Editing a nanobody against a YecA family protein from Oleispira

Target sequence: MQKNISIPFHQFANAMVTISALGSPSGLHGWLTGYLSTGARLDDAQWQVEAENYLETPEALPKPVQSLMTIFYGWVLQGLKNESMNFTLFLPESDDAELSQQVDAMAQWCKGFLDGFGAAGKISGKLDAETREVLQHFDAFSQVELTADDSPEDSEDLLHELVEHARVAALTVFLAFNQPESGETKIIDEDAPSGSGQLH

Starting nanobody, numbered sequentially along the chain: QVQLQESGGGLVQAGGSLRLSCAASGITGIIFRVAWYRQTPGKQRERIAIISVLIDPDYVDSVKGRFTISRDDAKNTMYLQMNSLIPEDTAVYYCNLKLIELKRIESFWGRGTQVTVSS

Here is the predicted structure of the unmutated complex.
């Protein structure tokens, strides 16, 4: 068992299909990453509302899916806080998806990040130049379409480069806005889904 | 209409140094990666150095510690400082840009500049 909980993409995506979600699993991961990158946090009730809104489900989330969303929140936040490396974009595996689907998922992830970053509403002052560049790059990446239909190898290399760029960029923003100020003193249950705010 | 022009190549003795420049014009999109490649006769082009706005420079092992890539965004110019040159560094050196324009990723190449390291 890994030290951290790992959520397999295909299992998560299947759950989303079962509830007729219109929102993308990759986009949801991007959205939450963008939101958390601002330093903003959600308690579980707030997160359930935001996740339901993003997924555009026709009905309220069933209890098992609500539990999955709670675990998902903690998992994403823990990945972002793990200074040693382990945050990755939540994307379909190459053996589960065509290359064009992986590119689309990466673009949806970047669009999600922008939406979540904006939804947090925490940026009241000027953004530093590095953050502005990240947002500009994510805007461009969110619009990328598969164009290398005559060379699958070049498209795979490009996808790998874009994904790595997005990963580093997201961590850069997270670190910029998630520095412990004087508040680092009270982290008792830092992983708790949405309930981490109760540490205050 | 993006055009890349390399300069600074030439003949140099082993142990010497050269500084390559790559000037870009006609940029109409968002540049997210710049790189230096080299090619010896009979081999494929090898990416030897890469830099982007957000990612620290990276190098292949054979040039790490000897070569330094940098960029001057105000001048749309990229550089490769090559120190401690060895005969195995003899190659045509190319600069490469990747950018996003009109929802497409485009790759542009310079004409190349010859570097010859004599023993």
């Amino acid at each position: 068992m890994q030290k951290n909980i790992s959520i397999p993409f295909h299992q998560f995506a299947n759950a989303m299909v079962t509830i007729s979600a219109l929102g993308s699993p990759s986009g949801l991961h991007g959205w939450l990453t963008g939101y958390l990158s601002t330093g903003a946090r959600l308690d579980d009730a707030q997160w359930q509302v935001e996740a339901e809104n993003y997924l555009e489900t026709p009905e309220a989330l069933p209890k098992p899916v609500q539990s999955l969303m709670t675990i998902f929140y903690g998992w994403v936040l823990q990945g972002l806080k793990n200074e040693s490396m382990n945050f990755t974009l939540f994307l379909p595996e190459s053996d589960d998806a065509e290359l064009s689907q992986q590119v689309d998922a990466m673009a949806q992830w970047c669009k999600g990040f922008l939406d979540g970053f904006g939804a947090a509403g925490k940026i009241s002052g000027k953004l530093d130049a590095e953050t502005r560049e990240v947002l500009q790059h994510f805007d461009a990446f969110s619009q990328v379409e598969l164009t290398a239909d005559d060379s699958p190898e070049d498209s795979e290399d490009l996808l790998h480069e874009l994904v790595e760029h997005a990963r580093v960029a997201a961590l850069t923003v997270f670190l910029a806005f998630n520095q412990p100020e004087s508040g680092e003193t009270k982290i008792i249950d830092e992983d708790a889904p949405s309930g981490s705010g109760q540490l205050h | 209409q993006v055009q890349l022009q390399e300069s600074g190549g030439g003949l140099v003795q082993a142990g010497g140094s050269l500084r390559l420049s790559c000037a870009a014009s006609g940029i109409t999109g968002i540049i997210f990666r710049v790189a230096w490649y080299r090619q010896t006769p009979g081999k494929q082009r090898e990416r030897i150095a890469i830099i982007s706005v957000l990612i620290d420079p990276d190098y292949v092992d054979s040039v790490k510690g000897r070569f330094t890539i940098s960029r001057d965004d105000a001048k749309n110019t990229m550089y490769l400082q090559m120190n401690s040159l060895i005969p195995e560094d003899t190659a045509v050196y190319y600069c490469n840009l990747k950018l996003i324009e009109l929802k497409r990723i485009e790759s542009f190449w310079g004409r190349g500049t010859q570097v010859t390291v004599s023993s």

All structures here are computed, and every statement about binding comes from a prediction rather than a measurement.

Round 1. The edits are F32→Y/R104→Q. In the nanobody's CDR1, F32 rests against target F141 and L162, while R104 in CDR3 touches target T147. With both edits applied, binding is presumably reduced, and the parent sequence stays. The variant cannot be placed reliably on the target. A hydroxyl may be unwelcome between two hydrophobic residues, but the edits cannot be judged separately.

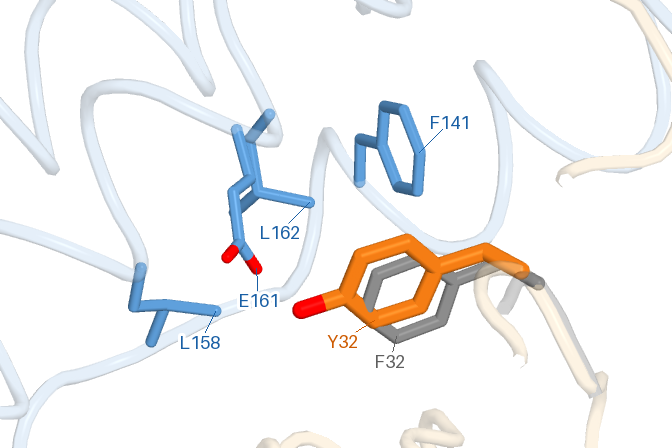
F32→Y beside target F141, L158, E161 and L162, with the old side chain gray, the new one orange and target residues blue. Each close-up shows one of several predicted models, with close polar atoms joined by dashes; only those that persist from model to model count as bonds in the text.

Round 2. Next is R33→L/S52→L. R33 in CDR1 forms a salt bridge with target E161, and S52 in CDR2 grazes target H165. According to the prediction, the pair makes the binder worse at holding the target, so it is dropped. No dependable binding geometry emerges. Leucine cannot pair with a carboxylate, and added bulk at 52 might crowd H165. Either could be responsible.

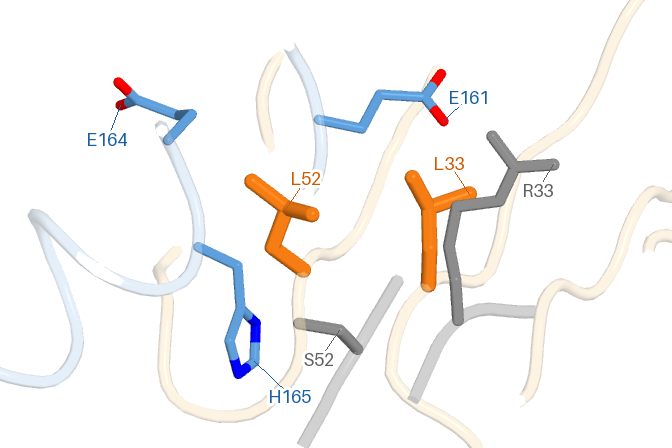
S52→L and R33→L near target E161, E164 and H165.

Round 3. The CDR1 edits I31→N/R33→K replace a residue that brushes target H137 and the arginine paired with target E161. Our model suggests that they leave recognition about the same, and the parent sequence is kept. N31 has no consistent contact, K33 only skims target E161 and E164, and the binder's I100 picks up target L162. The arginine's salt bridge seems dispensable, unless that new contact compensates for it.

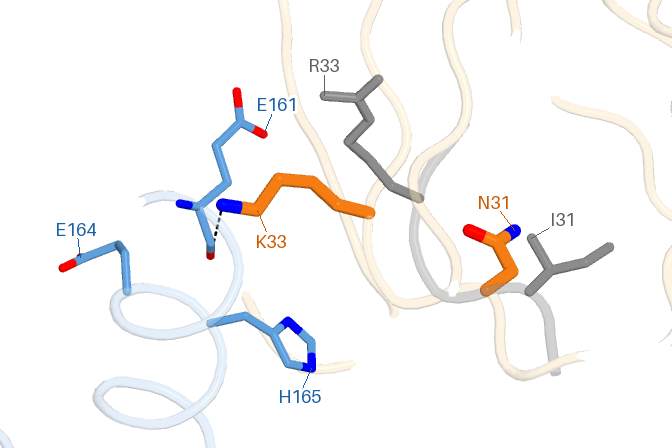
R33→K and I31→N near target E161, E164 and H165.

Round 4. F32→G/K103→T removes the ring lying against target F141 and L162. It also changes CDR3's K103, which touches target Q143 and makes a backbone-to-backbone hydrogen bond with target E145. The variant's predicted grip loosens, and it is set aside. Its position on the target is uncertain. Threonine can still make backbone bonds, so the lost hydrophobic side chain at 32 is the likelier cause, though this is not isolated.

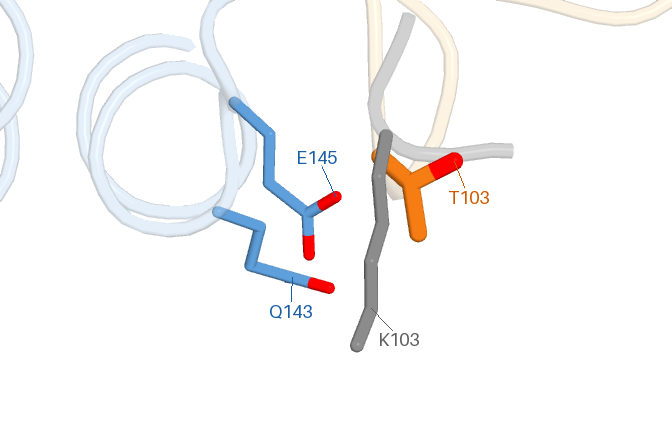
K103→T near target Q143 and E145, with the variant laid onto the parent's pose.

Round 5. The edits are F32→L/L54→Y/L102→G/I105→W. F32 meets target F141 and L162, and CDR2's L54 meets target E130, V134 and A169. In CDR3, L102 has no lasting contact, while I105 touches target V144, L158 and L162. The verdict is a probable improvement, and this becomes the parent sequence.

The nanobody shifts. L32 keeps the old partners and adds target H165, including a hydrogen bond from its backbone. Y54 lies across target V134, H137, H165, V168 and A169 and hydrogen-bonds to H137. W105 extends the isoleucine's contacts to target V103 and L159, while G102 stays out of contact. The binder's S52 gains a hydrogen bond to H165, and its I100 leaves target A140. Fuller coverage of the helices plausibly helps, but no single edit can take the credit.

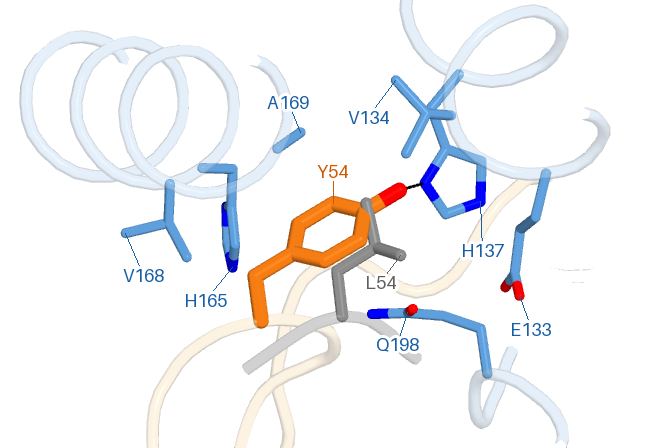
L54→Y among target V134, H137, H165, V168 and A169.

Round 6. Y54→L/I100→Y restores leucine where tyrosine bonds to target H137, and enlarges the CDR3 residue touching target F141 and V144. With these edits applied, binding is presumably much reduced, and neither is kept. The model finds no convincing placement. Losing the ring and hydroxyl at 54 could explain this, as could crowding at 100.

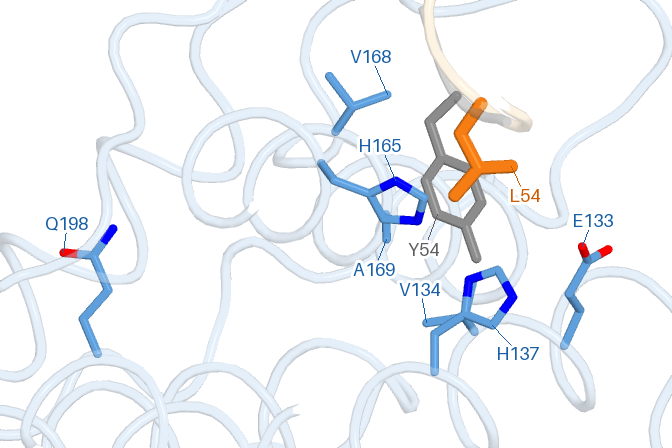
Y54→L among target V134, H137, H165, V168 and A169.

Round 7. R33→H on its own changes the arginine that is salt-bridged to target E161. According to the prediction, it makes the binder far better at holding the target, and it enters the parent sequence. H33 hydrogen-bonds to E161 and the nanobody shifts again. Its L32 now touches E161, and its K98 forms a salt bridge there while leaving target L158. W105 trades target V144 for D150, and V53 eases off target H137. Perhaps the compact polar ring satisfies E161 while leaving room for K98, which long arginine or lysine at 33 might do less well.

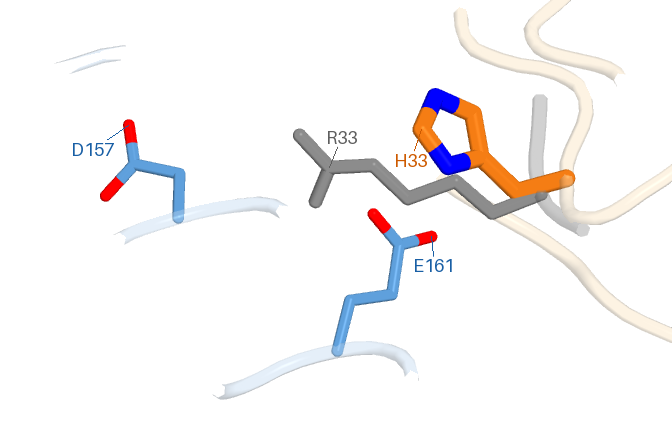
R33→H beside target D157 and E161.

Round 8. Y54→I replaces the tyrosine spanning target V134, H137, H165, V168 and A169. Our model suggests that it severely hinders recognition, so the parent sequence keeps Y54. The variant has no trustworthy docked position. Since this is a lone edit, hydrophobicity at 54 is apparently not enough: isoleucine lacks both the broad ring and the hydroxyl for H137.

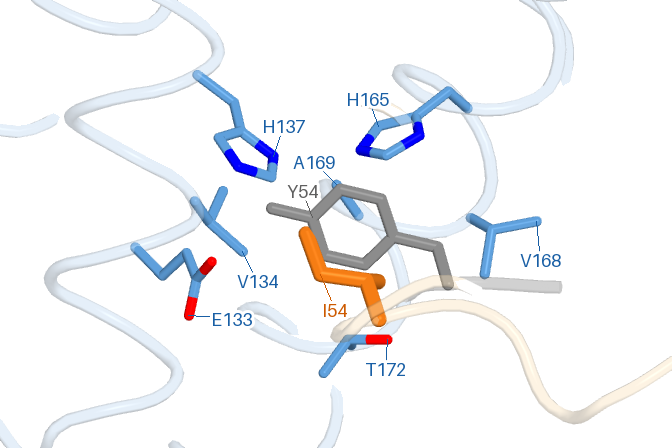
Y54→I among target V134, H137, H165, V168 and A169.

Round 9. The edits are V53→L/K98→R. V53 in CDR2 is only in glancing contact with target E133 and H137, and K98 in CDR3 pairs with target E161. The variant's computed grip tightens greatly, making it the new parent sequence. L53 reaches target H137, F141 and H165. R98 forms salt bridges with both D157 and E161 and lies along target L158, although the binder's S52 loses its hydrogen bond to H165. Both edits may contribute, leucine through extra reach and arginine through a broad charged head that can span neighboring acids.

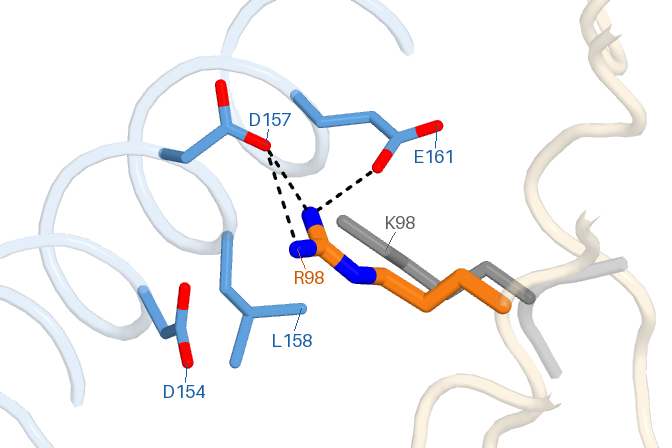
K98→R beside target D154, D157, L158 and E161.

Round 10. D56→G alters a CDR2 residue with no persistent target contact. It comes out as a probable wash, and the parent sequence is unchanged. Glycine makes no contact either. Removing a negative charge might seem useful against an acidic surface, but this one is probably too far away to matter.

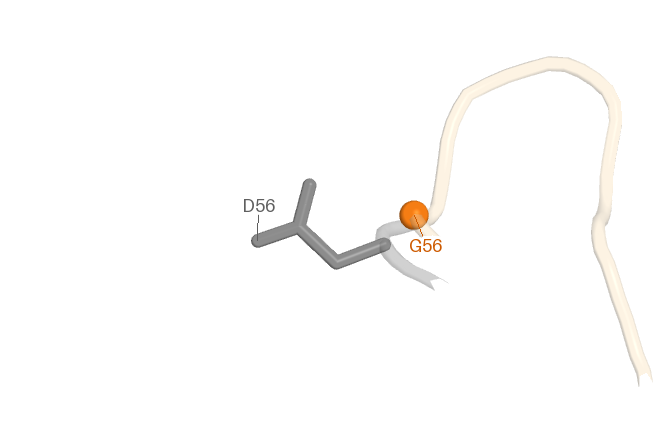
D56→G, with no target residue close enough to draw.

Round 11. I30→L/V34→M changes two CDR1 residues: I30 touches target H137, and V34 is off the interface. With the pair applied, binding is presumably enhanced, and both edits join the parent sequence. L30 touches target F141 as well as H137, and the binder's Y54 also reaches F141. Closer enclosure of that ring is a reasonable explanation. M34 makes no regular target contact, though it could act indirectly.

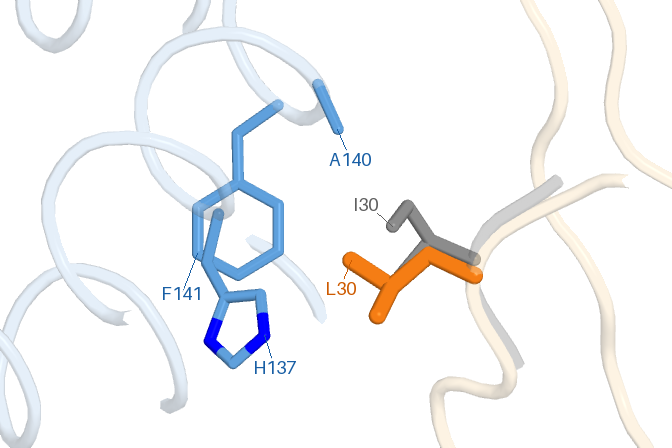
I30→L beside target H137, A140 and F141.

Round 12. The edits are I55→T/W105→N. CDR2's I55 sits against target E164 and H165, and W105 now covers target D150, D154 and L158. According to the prediction, the pair makes the binder much worse at holding the target, and it is discarded. T55 hardly reaches its partners, and N105 hydrogen-bonds to the backbone of target E145 instead. The binder's R98 swaps D157 for D150, L32 loses its hydrogen bond to H165, and Y54 leaves F141. Small polar side chains likely cannot replace the lost nonpolar surface.

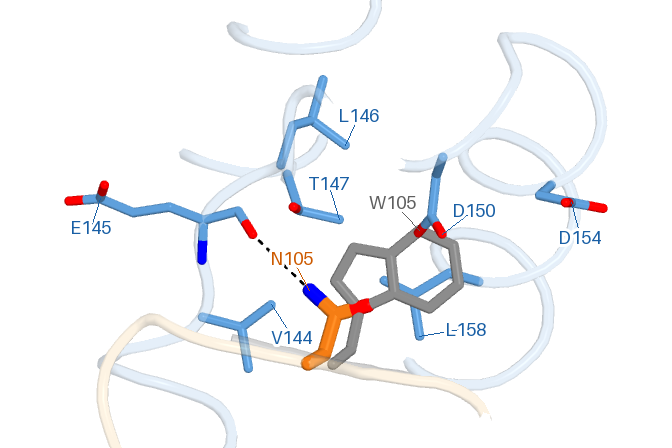
W105→N near target E145, D150, D154 and L158.

Round 13. R98→G removes the side chain that bridges target D157 and E161 and touches L158. Our model suggests that this hinders recognition, so R98 stays. G98 has no stable contact. The binder's L32 and L53 also lose target F141, and its I100 loses A140. The arginine therefore seems both to complement the acids and to steady the hydrophobic contacts nearby.

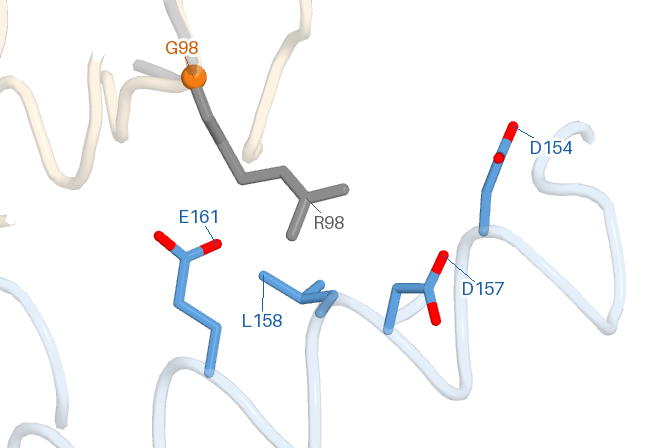
R98→G beside target D154, D157, L158 and E161.

Round 14. Next is L32→N/Y54→M. L32 touches target F141, E161, L162 and H165, while Y54 covers the patch around target H137 and V168. The expected grip loosens sharply, and the parent sequence stands. N32 merely brushes E161 and L162. M54 retains H165, V168 and A169 but gives up V134, H137 and F141. The binder's L53 and I100 lose F141 and A140, respectively. New contacts from I100 to target L162, and from W105 to target L146 and S155, apparently cannot offset a thinner hydrophobic center.

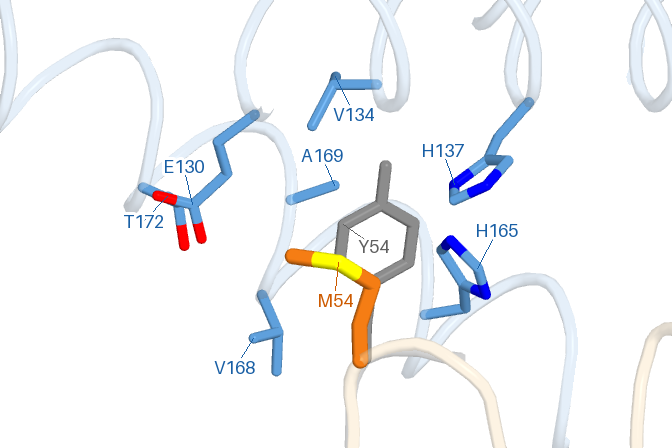
Y54→M among target V134, H137, H165, V168 and A169.

Round 15. Y54→R/K103→N changes the tyrosine bonded to target H137 and the lysine that now holds target E145 by both a backbone bond and a salt bridge. This is a probable large impairment, and it is not carried forward. R54 forms salt bridges with target E130 and E133 but keeps only A169 of the tyrosine's partners. N103 preserves the backbone bond without the charge pair. The binder's L32 loses H165 and L53 loses F141, while W105 gains L146. The new salt bridges seem a poor exchange for the ring's fit, though the edit at 103 may share the blame.

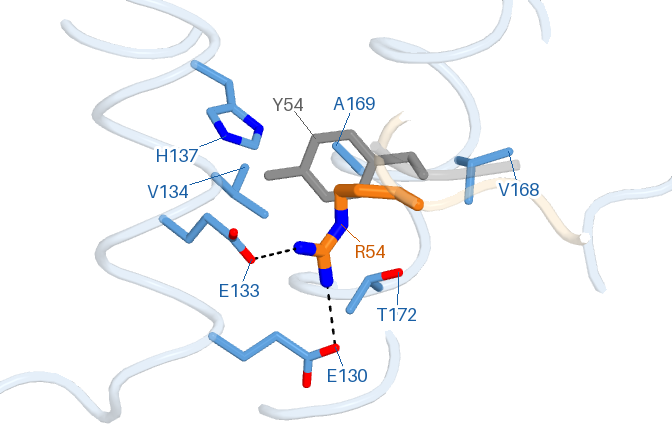
Y54→R near target E130, E133, V134, H137 and A169.

Round 16. The edits are T28→N/S52→A/I55→G/R104→Y. T28 in CDR1 and R104 make no sustained contact, S52 grazes target H165, and I55 lies against target E164 and H165. With this set applied, binding is presumably reduced, so the parent sequence remains. N28, A52 and Y104 behave like the residues they replace, but G55 loses contact. The binder's W105 gains target S155, while Y54 leaves F141 and the salt bridges from R98 to D157 and from K103 to E145 disappear. Removing I55 is the most visible cause, although it is not tested alone.

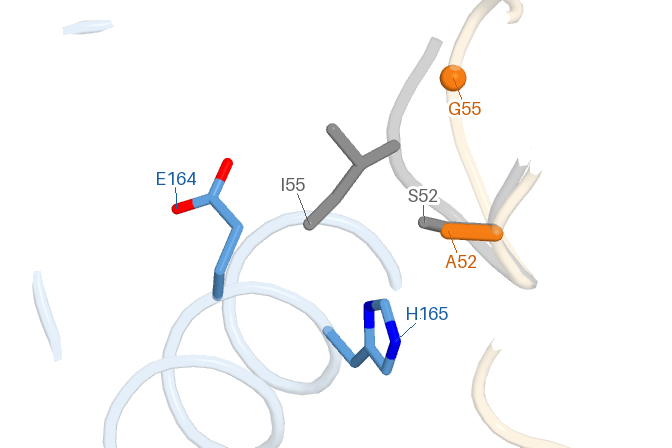
I55→G and S52→A beside target E164 and H165.

Round 17. The edits are H33→T/L53→F/R98→P/I100→V. H33 bonds to target E161, L53 touches H137 and F141, R98 bridges D157 and E161, and I100 meets A140, F141 and V144. According to the prediction, the combination makes the binder far worse at holding the target, and it is rejected. No reliable complex is obtained. Proline removes the charge that mattered in round 13 and may distort CDR3, but the other edits could also hurt.

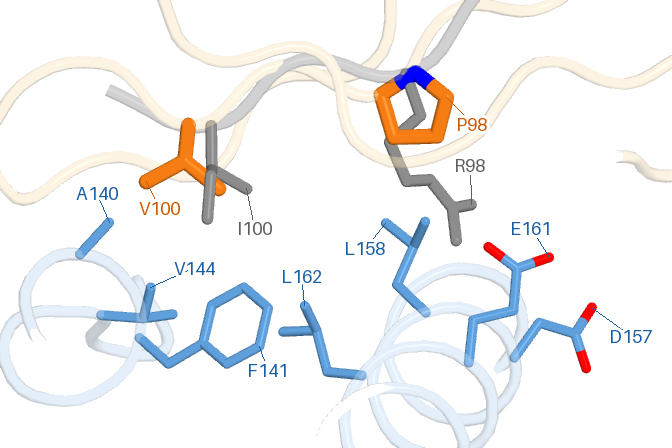
I100→V and R98→P near target A140, F141, V144, D157, L158 and E161.

The best design overall is the parent sequence from round 11, carrying I30→L/F32→L/R33→H/V34→M/V53→L/L54→Y/K98→R/L102→G/I105→W. It is predicted to bind far better than the starting nanobody, with a confidently modelled interface.

Final sequence: QVQLQESGGGLVQAGGSLRLSCAASGITGLILHMAWYRQTPGKQRERIAIISLYIDPDYVDSVKGRFTISRDDAKNTMYLQMNSLIPEDTAVYYCNLRLIEGKRWESFWGRGTQVTVSS

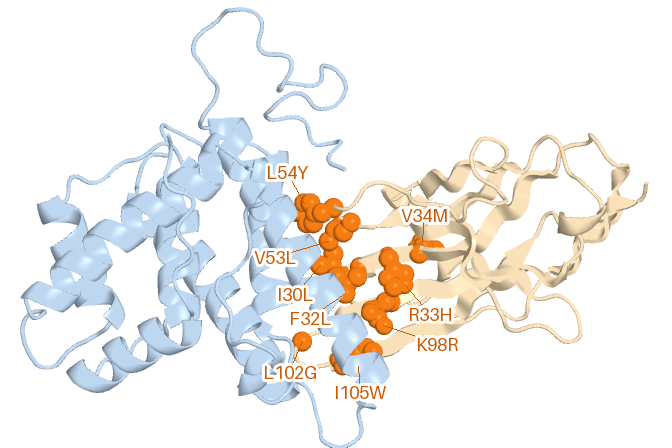
The whole final complex, with the target pale blue, the binder pale orange and side chains that differ from the start as orange spheres.

For this target, the predictions favor a binder that covers the helical patch around target H137, F141 and H165 with hydrophobic side chains. On the nanobody, that means leucines at 30, 32 and 53, isoleucines at 55 and 100, and especially tyrosine at 54, which combines a broad ring with a hydrogen bond to H137. Beside that patch, they favor histidine at 33 for target E161 and arginine at 98 for D157 and E161. The favored CDR3 also has K103 holding target E145 and W105 covering D150, D154 and L158.

The predictions most directly argue against replacing Y54 with isoleucine or stripping the side chain from R98. Evidence from combined edits also warns against other replacements at 54, against small or polar residues at 32, 55 and 105, and against giving up hydrophobic coverage to gain a salt bridge.